User: The target is a MaoC-like domain-containing protein from Nocardiaceae: MIGRLVVGSKCDVVYADDLGVGEKFELGSYTVTEEEVLEFAGQWDPQSFHIDRESADEGYFGGLIASGVHTIAVCQRLSATTLYARWSVIAGSRMRDVNFLRPVRPGDVLTGNLVIDDVNRDGRGRALVTVATEILNASGKQVLTSVTEMYVRCRPETD

The starting design is a 94-residue minibinder: GKLYTITLLSESVWRKGNLVTARFTFETDDNVWEILLELDLDPDDPDNDPDEEYRTDSKIDGNDIFVYLLDSKGKVLMSGYFNVETREAYSKVN

Backbone model:
């Protein structure tokens, strides 16, 4: 095996031109607390197994679980704070193929990664960027997978 | 010497053919640095699995940046070092 280290100074803004199909990004981690499980679900998804510990303990899941919508929000938070804040994003256009694969419980530490599936230039100085994300629990098992489509600006042309 | 504030902005990894690239982006007080670890895998190595899920890791200690390319089991395949003040750089293939 032969290795090479390359170091260079970069522009802070990431354009669609800077993204490689197949590139996989680590998104870091997020700890889901019981307080936030109750607060999020109390406001946005007030089902008994998300908001009432006694009902959840007696129910199918055997304890409180976070709303699936809350897990989508964690995925978006990790993606936005790690990547989208520096990408020249115009707008998201679609979130699709969302799978809730395992429950998320109070105290869980979630990690994520994101793969660039496609970068499709439309000839108007932007590209439709398709990303696939997965959120994992501490055991390395998938709790959520999803696909997001968004428009990202291409690098402006200069003469 | 000046002590820099260093923040990891992103880390990513991909494979094209037998070349594995790990990319790390760091923000310092006055710059944005990109560090690439490029590892050419031996095509005849029985451990060269095209479905391998490579991982990355990094550590910041003062003005020193350490970067790592790992296999799916957490074995370090390649490491790199960069000092943001002196611009010294070093890498090692394991």

Where is the site on the target?

Expert: It consists mainly of two stretches of target strand, Ile2 to Lys10 and Gly22 to Glu26. Loop residues Met1, Cys11 and Asp12 and helix residues Asp18, Thr82, Leu83 and Arg86 complete it. All structures and effects on binding here are computed by a model, not measured.

User: With the starting design as the baseline, what does p.Arg23Leu do in binder strand 2?

Expert: Predicted binding is essentially unchanged. The starting design has no reliable placement on the target, and trading this positive charge for a hydrophobic side chain does not give it one. The mutation is not kept.

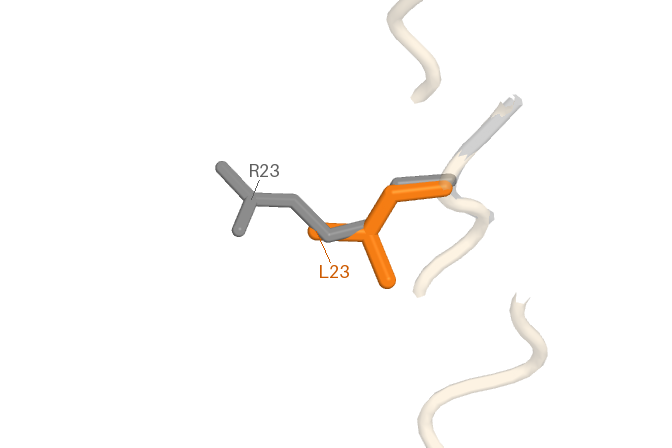
The p.Arg23Leu mutation, with the old side chain gray and the new one orange; target residues are blue in close-ups, but none is near enough to appear here. These views use one predicted model apiece and draw its polar contacts as dashes; a bond that most other predictions lack is treated as absent in the text.

User: What about p.Glu34Met in strand 3?

Expert: It is predicted to be neutral. Methionine removes a negative charge while keeping a long side chain, but the binder's position stays uncertain. The baseline retains Glu34.

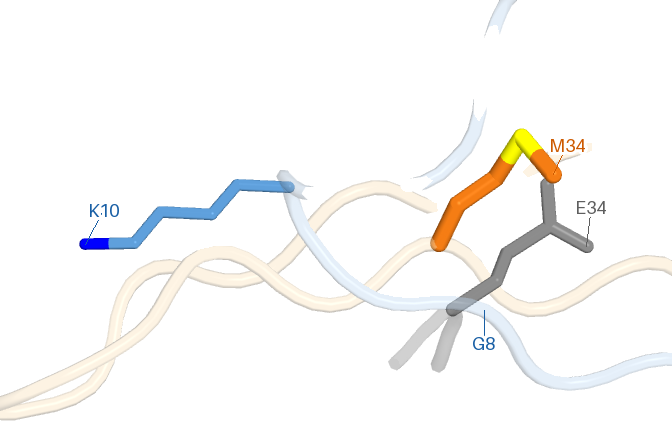
The p.Glu34Met mutation with target Gly8 and Lys10.

User: And p.Leu9Phe in strand 1?

Expert: Predicted binding stays about level. The larger, aromatic side chain yields no dependable complex either, so the binder keeps Leu9.

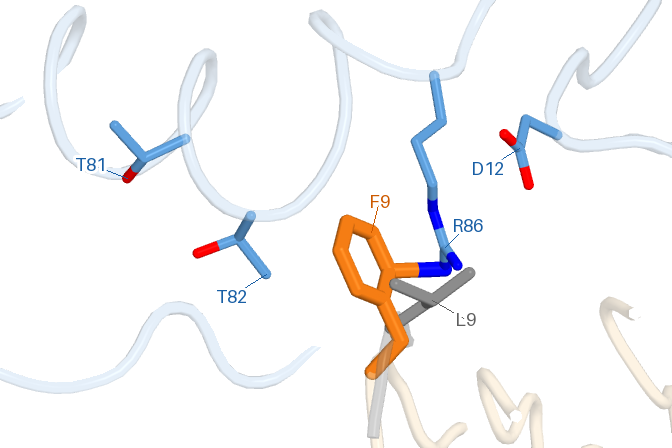
The p.Leu9Phe mutation with target Asp12, Thr81, Thr82 and Arg86.

User: How does p.Val93Ile in strand 7 fare?

Expert: It makes no appreciable difference to predicted binding. The side chain grows by one carbon, the docking remains unresolved, and the starting design is still the baseline.

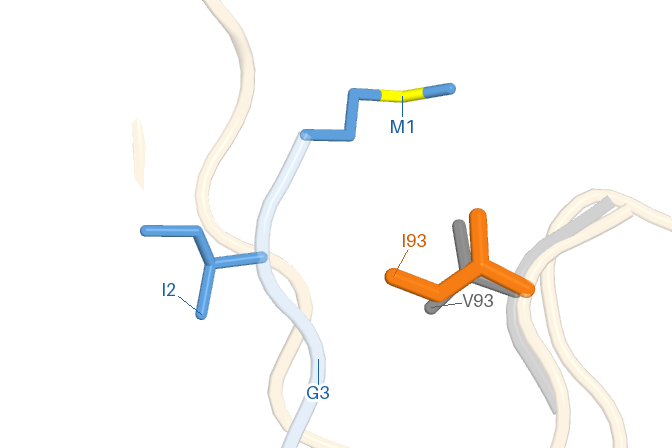
The p.Val93Ile mutation with target Met1, Ile2 and Gly3.

User: What happens with p.Glu11Arg in strand 1?

Expert: Predicted binding is far stronger. The binder now takes a well-defined position, in which its Arg11 forms both a salt bridge and a backbone-to-backbone hydrogen bond with target Glu26. The original glutamate would probably repel that residue, so reversing the charge may be what lets the strands pair. This design becomes the baseline.

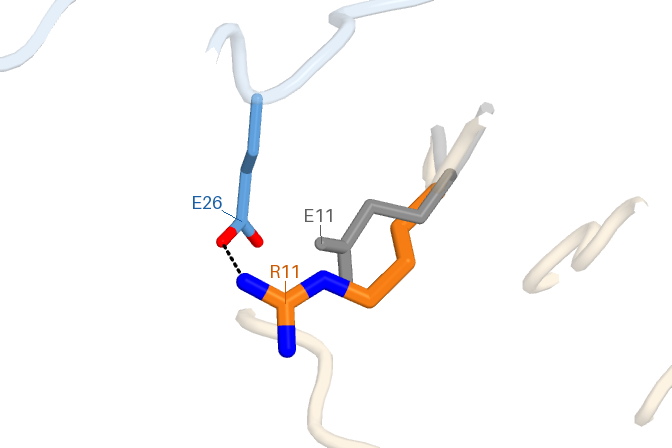
The p.Glu11Arg mutation with target Glu26.

User: What does p.Val32Glu do in strand 3?

Expert: It is predicted to impair binding severely. Binder Val32 shares a backbone hydrogen bond with target Lys10 and rests against target Asp12. With glutamate, the binder can no longer be placed reliably, plausibly because the new acid repels that aspartate. The baseline stands.

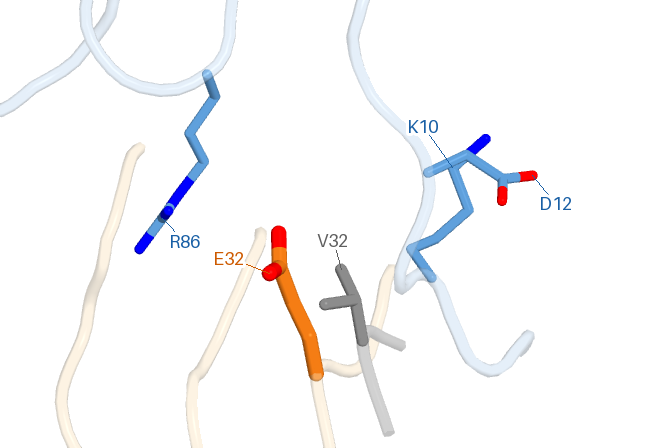
The p.Val32Glu mutation with target Lys10, Asp12 and Arg86.

User: And p.Arg55Met in strand 4?

Expert: The mutation is predicted to be tolerated, without gain. Binder Arg55 only grazes target Glu26, as does methionine, which suggests that a positive charge here contributes little. Arginine stays.

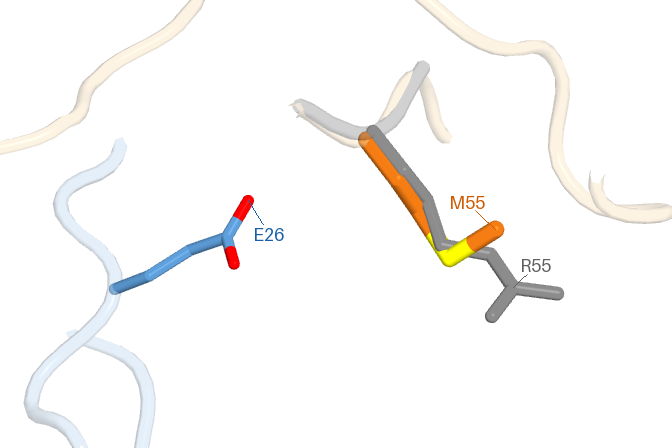
The p.Arg55Met mutation with target Glu26.

User: What about p.Glu38Gln in strand 3?

Expert: Predicted binding is about the same. Binder Glu38 has a backbone hydrogen bond and a salt bridge with target Arg4, and neutral glutamine keeps only the former. Binder Ile35 and Leu37 also lose their packing against target Leu5. The contacts do not explain why these losses cost so little, though the preserved strand pairing may help. The baseline keeps Glu38.

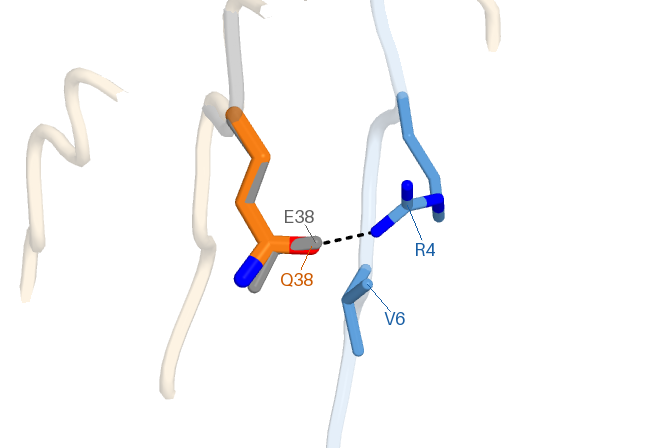
The p.Glu38Gln mutation with target Arg4 and Val6.

User: How does p.Val32Ile in strand 3 fare?

Expert: It is predicted to improve binding. Isoleucine preserves valine's backbone bond to target Lys10 and its contact with target Asp12, and it also packs against that lysine. The extra carbon probably fills a little more of the interface without bringing a negative charge near the aspartate. Ile32 joins Arg11 in the baseline.

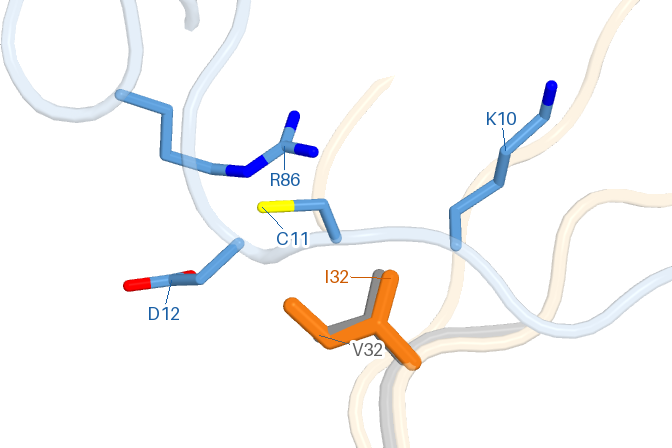
The p.Val32Ile mutation with target Lys10, Cys11, Asp12 and Arg86.

User: What follows from p.Leu36Glu in the same strand?

Expert: Predicted binding is weaker. Binder Leu36 both pairs with the backbone of target Val6 and packs against that residue. Glutamate holds the hydrogen bond but loses the packing, so the hydrophobic contact appears to add something beyond strand pairing. Leucine is retained.

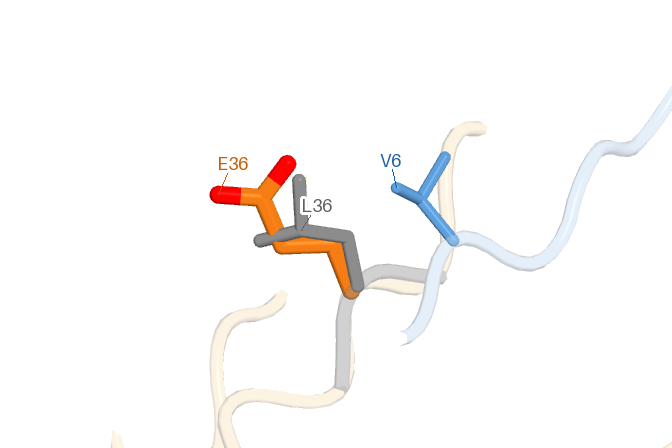
The p.Leu36Glu mutation with target Val6.

User: And p.Leu37Ala, one residue along?

Expert: This is predicted to be highly damaging. Binder Leu37 lies against target Leu5, whereas the alanine design has no dependable docking. A lone methyl group is probably too small to fill that space, and it may support the binder's own fold less well. The mutation is dropped.

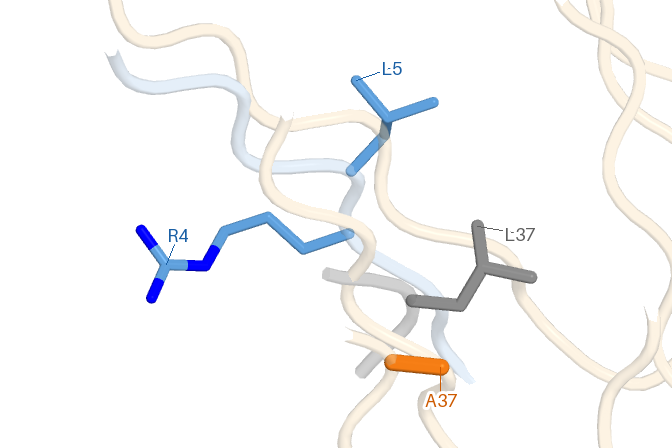
The p.Leu37Ala mutation with target Arg4 and Leu5.

User: What does p.Phe82Lys do in strand 6?

Expert: It is predicted to impair binding. Lysine still touches target Val7, as phenylalanine does, but binder Ile35 loses its contact with that valine and binder Asn31 loses its hydrogen bond to target Ser9. A flexible, charged side chain may unsettle this hydrophobic patch and shift the binder's strand 3. The baseline keeps Phe82.

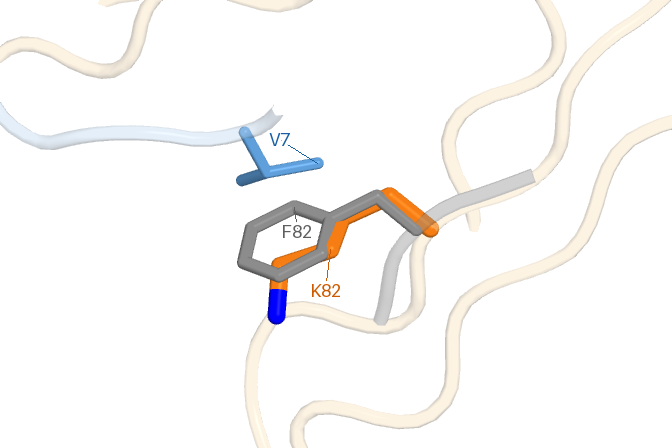
The p.Phe82Lys mutation with target Val7.

User: What about p.Ser12Thr in strand 1?

Expert: Predicted binding is much weaker. Binder Ser12 hydrogen-bonds to target Glu23 and fits against both it and target Phe25. Threonine also carries a hydroxyl, yet the complex becomes uncertain, which suggests there is no room for its added methyl group. Serine stays.

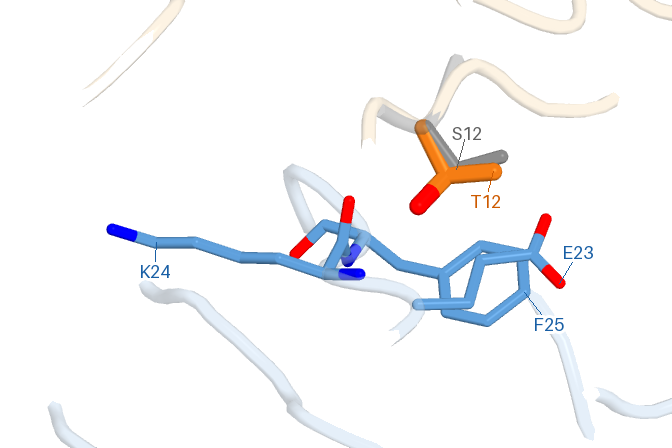
The p.Ser12Thr mutation with target Glu23, Lys24 and Phe25.

User: How does p.Leu37Glu in strand 3 fare?

Expert: It is predicted to impair binding greatly. Where leucine meets target Leu5 in the baseline, glutamate leaves the binder without a settled position. Burying a charge there is likely costly, and together with the alanine result, this points to a need for nonpolar bulk. The baseline is unchanged.

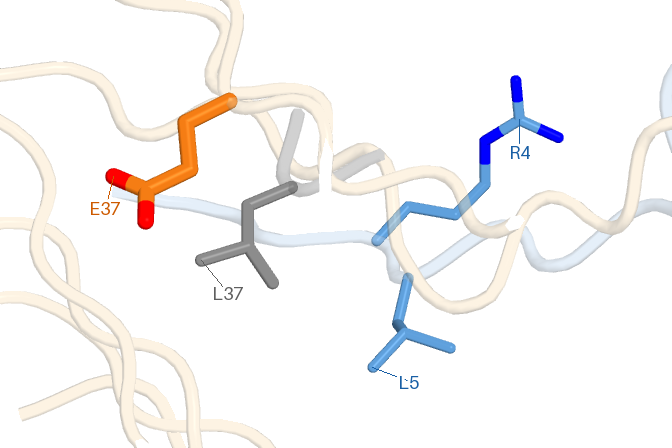
The p.Leu37Glu mutation with target Arg4 and Leu5.

User: What happens with p.Val13Gly in strand 1?

Expert: Predicted binding is far weaker. Binder Val13 makes a backbone hydrogen bond with target Lys24, while glycine has no consistent contact with the target. Binder Asn31 also loses its bond to target Ser9, and binder Ile35 and Leu37 come away from target Leu5. Glycine's flexibility probably loosens the strand, with effects across the interface. It is not carried forward.

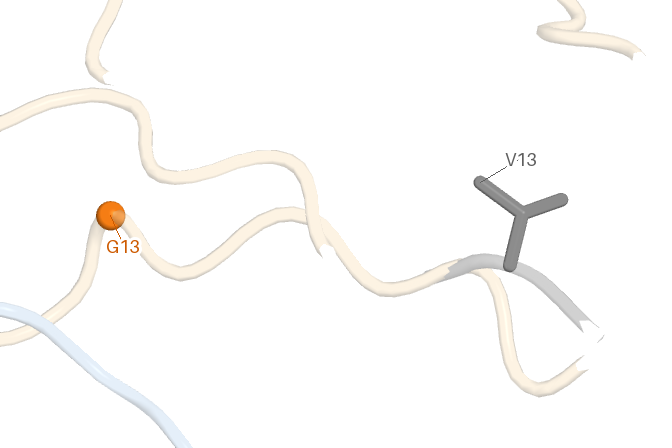
The p.Val13Gly mutation, with no target residue near enough to be drawn.

User: And p.Val13Ile?

Expert: Isoleucine is predicted to be tolerated, with no real change. The backbone bond to target Lys24 persists and the extra carbon adds no contact. Like valine, isoleucine branches at its beta carbon, a shape that suits strands and may be why it can substitute. The baseline stays as it is.

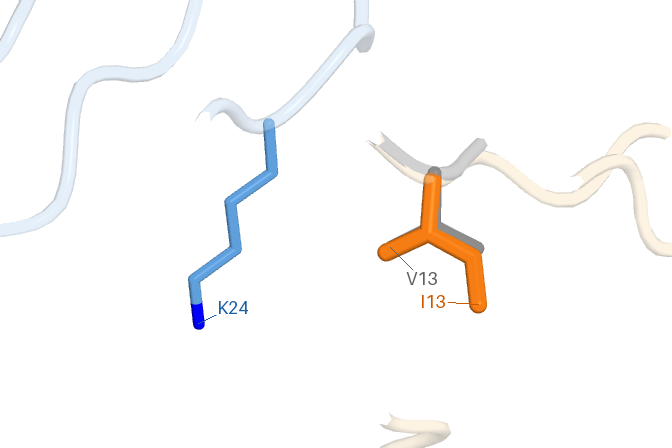
The p.Val13Ile mutation with target Lys24.

User: And p.Val13Thr?

Expert: Threonine is predicted to be advantageous. It makes the same backbone bond to target Lys24 as valine, so the contacts do not account for the gain. It may preserve the strand through its beta branching while its hydroxyl better suits polar surroundings. Thr13 enters the baseline.

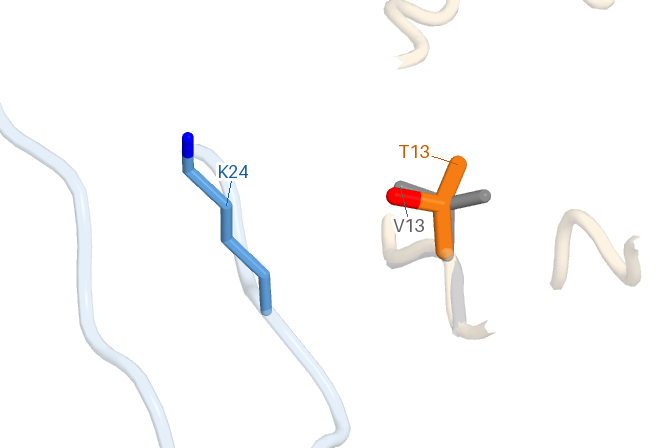
The p.Val13Thr mutation with target Lys24.

User: Which design is best overall?

Expert: The one carrying p.Glu11Arg/p.Val13Thr/p.Val32Ile, whose interface is confidently modelled and whose predicted binding is far stronger than the starting design's.

Its sequence is: GKLYTITLLSRSTWRKGNLVTARFTFETDDNIWEILLELDLDPDDPDNDPDEEYRTDSKIDGNDIFVYLLDSKGKVLMSGYFNVETREAYSKVN

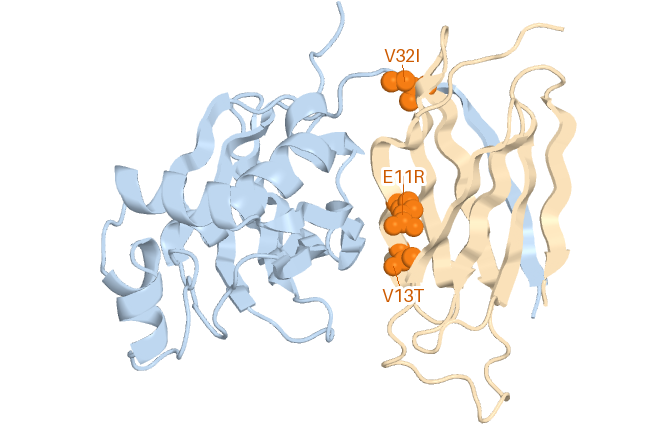
The whole final complex, with the target pale blue, the binder pale orange and the side chains changed by p.Glu11Arg/p.Val13Thr/p.Val32Ile as orange spheres.

User: What does this target want from a binder?

Expert: The predictions favor backbone pairing with both target strands. Binder residues 32, 34, 36, 38 and 40 pair with target Lys10, Gly8, Val6, Arg4 and Ile2 respectively, while binder residues 11 and 13 pair with target Glu26 and Lys24.

On binder strand 1, they favor a positive arginine at 11 facing target Glu26, a small serine at 12 against target Glu23 and Phe25, and a beta-branched residue at 13, with threonine the best of those tried. Elsewhere they favor hydrophobic side chains: binder Ile32 against target Lys10 and Asp12, and binder Leu36, Leu37 and Phe82 over target Val6, Leu5 and Val7 respectively. The charges at binder positions 38 and 55 each appear dispensable.

In the final model, binder Arg23 and Glu34 form salt bridges with target Glu23 and Lys10, and binder Leu9 and Val93 touch target Arg86 and Met1. Their importance remains open, because their mutations are assessed only in a binder that has no reliable placement.

The predictions argue against glutamate at binder positions 11, 32, 36 and 37, lysine at 82, a much smaller side chain at 37, extra bulk at 12 and glycine at 13.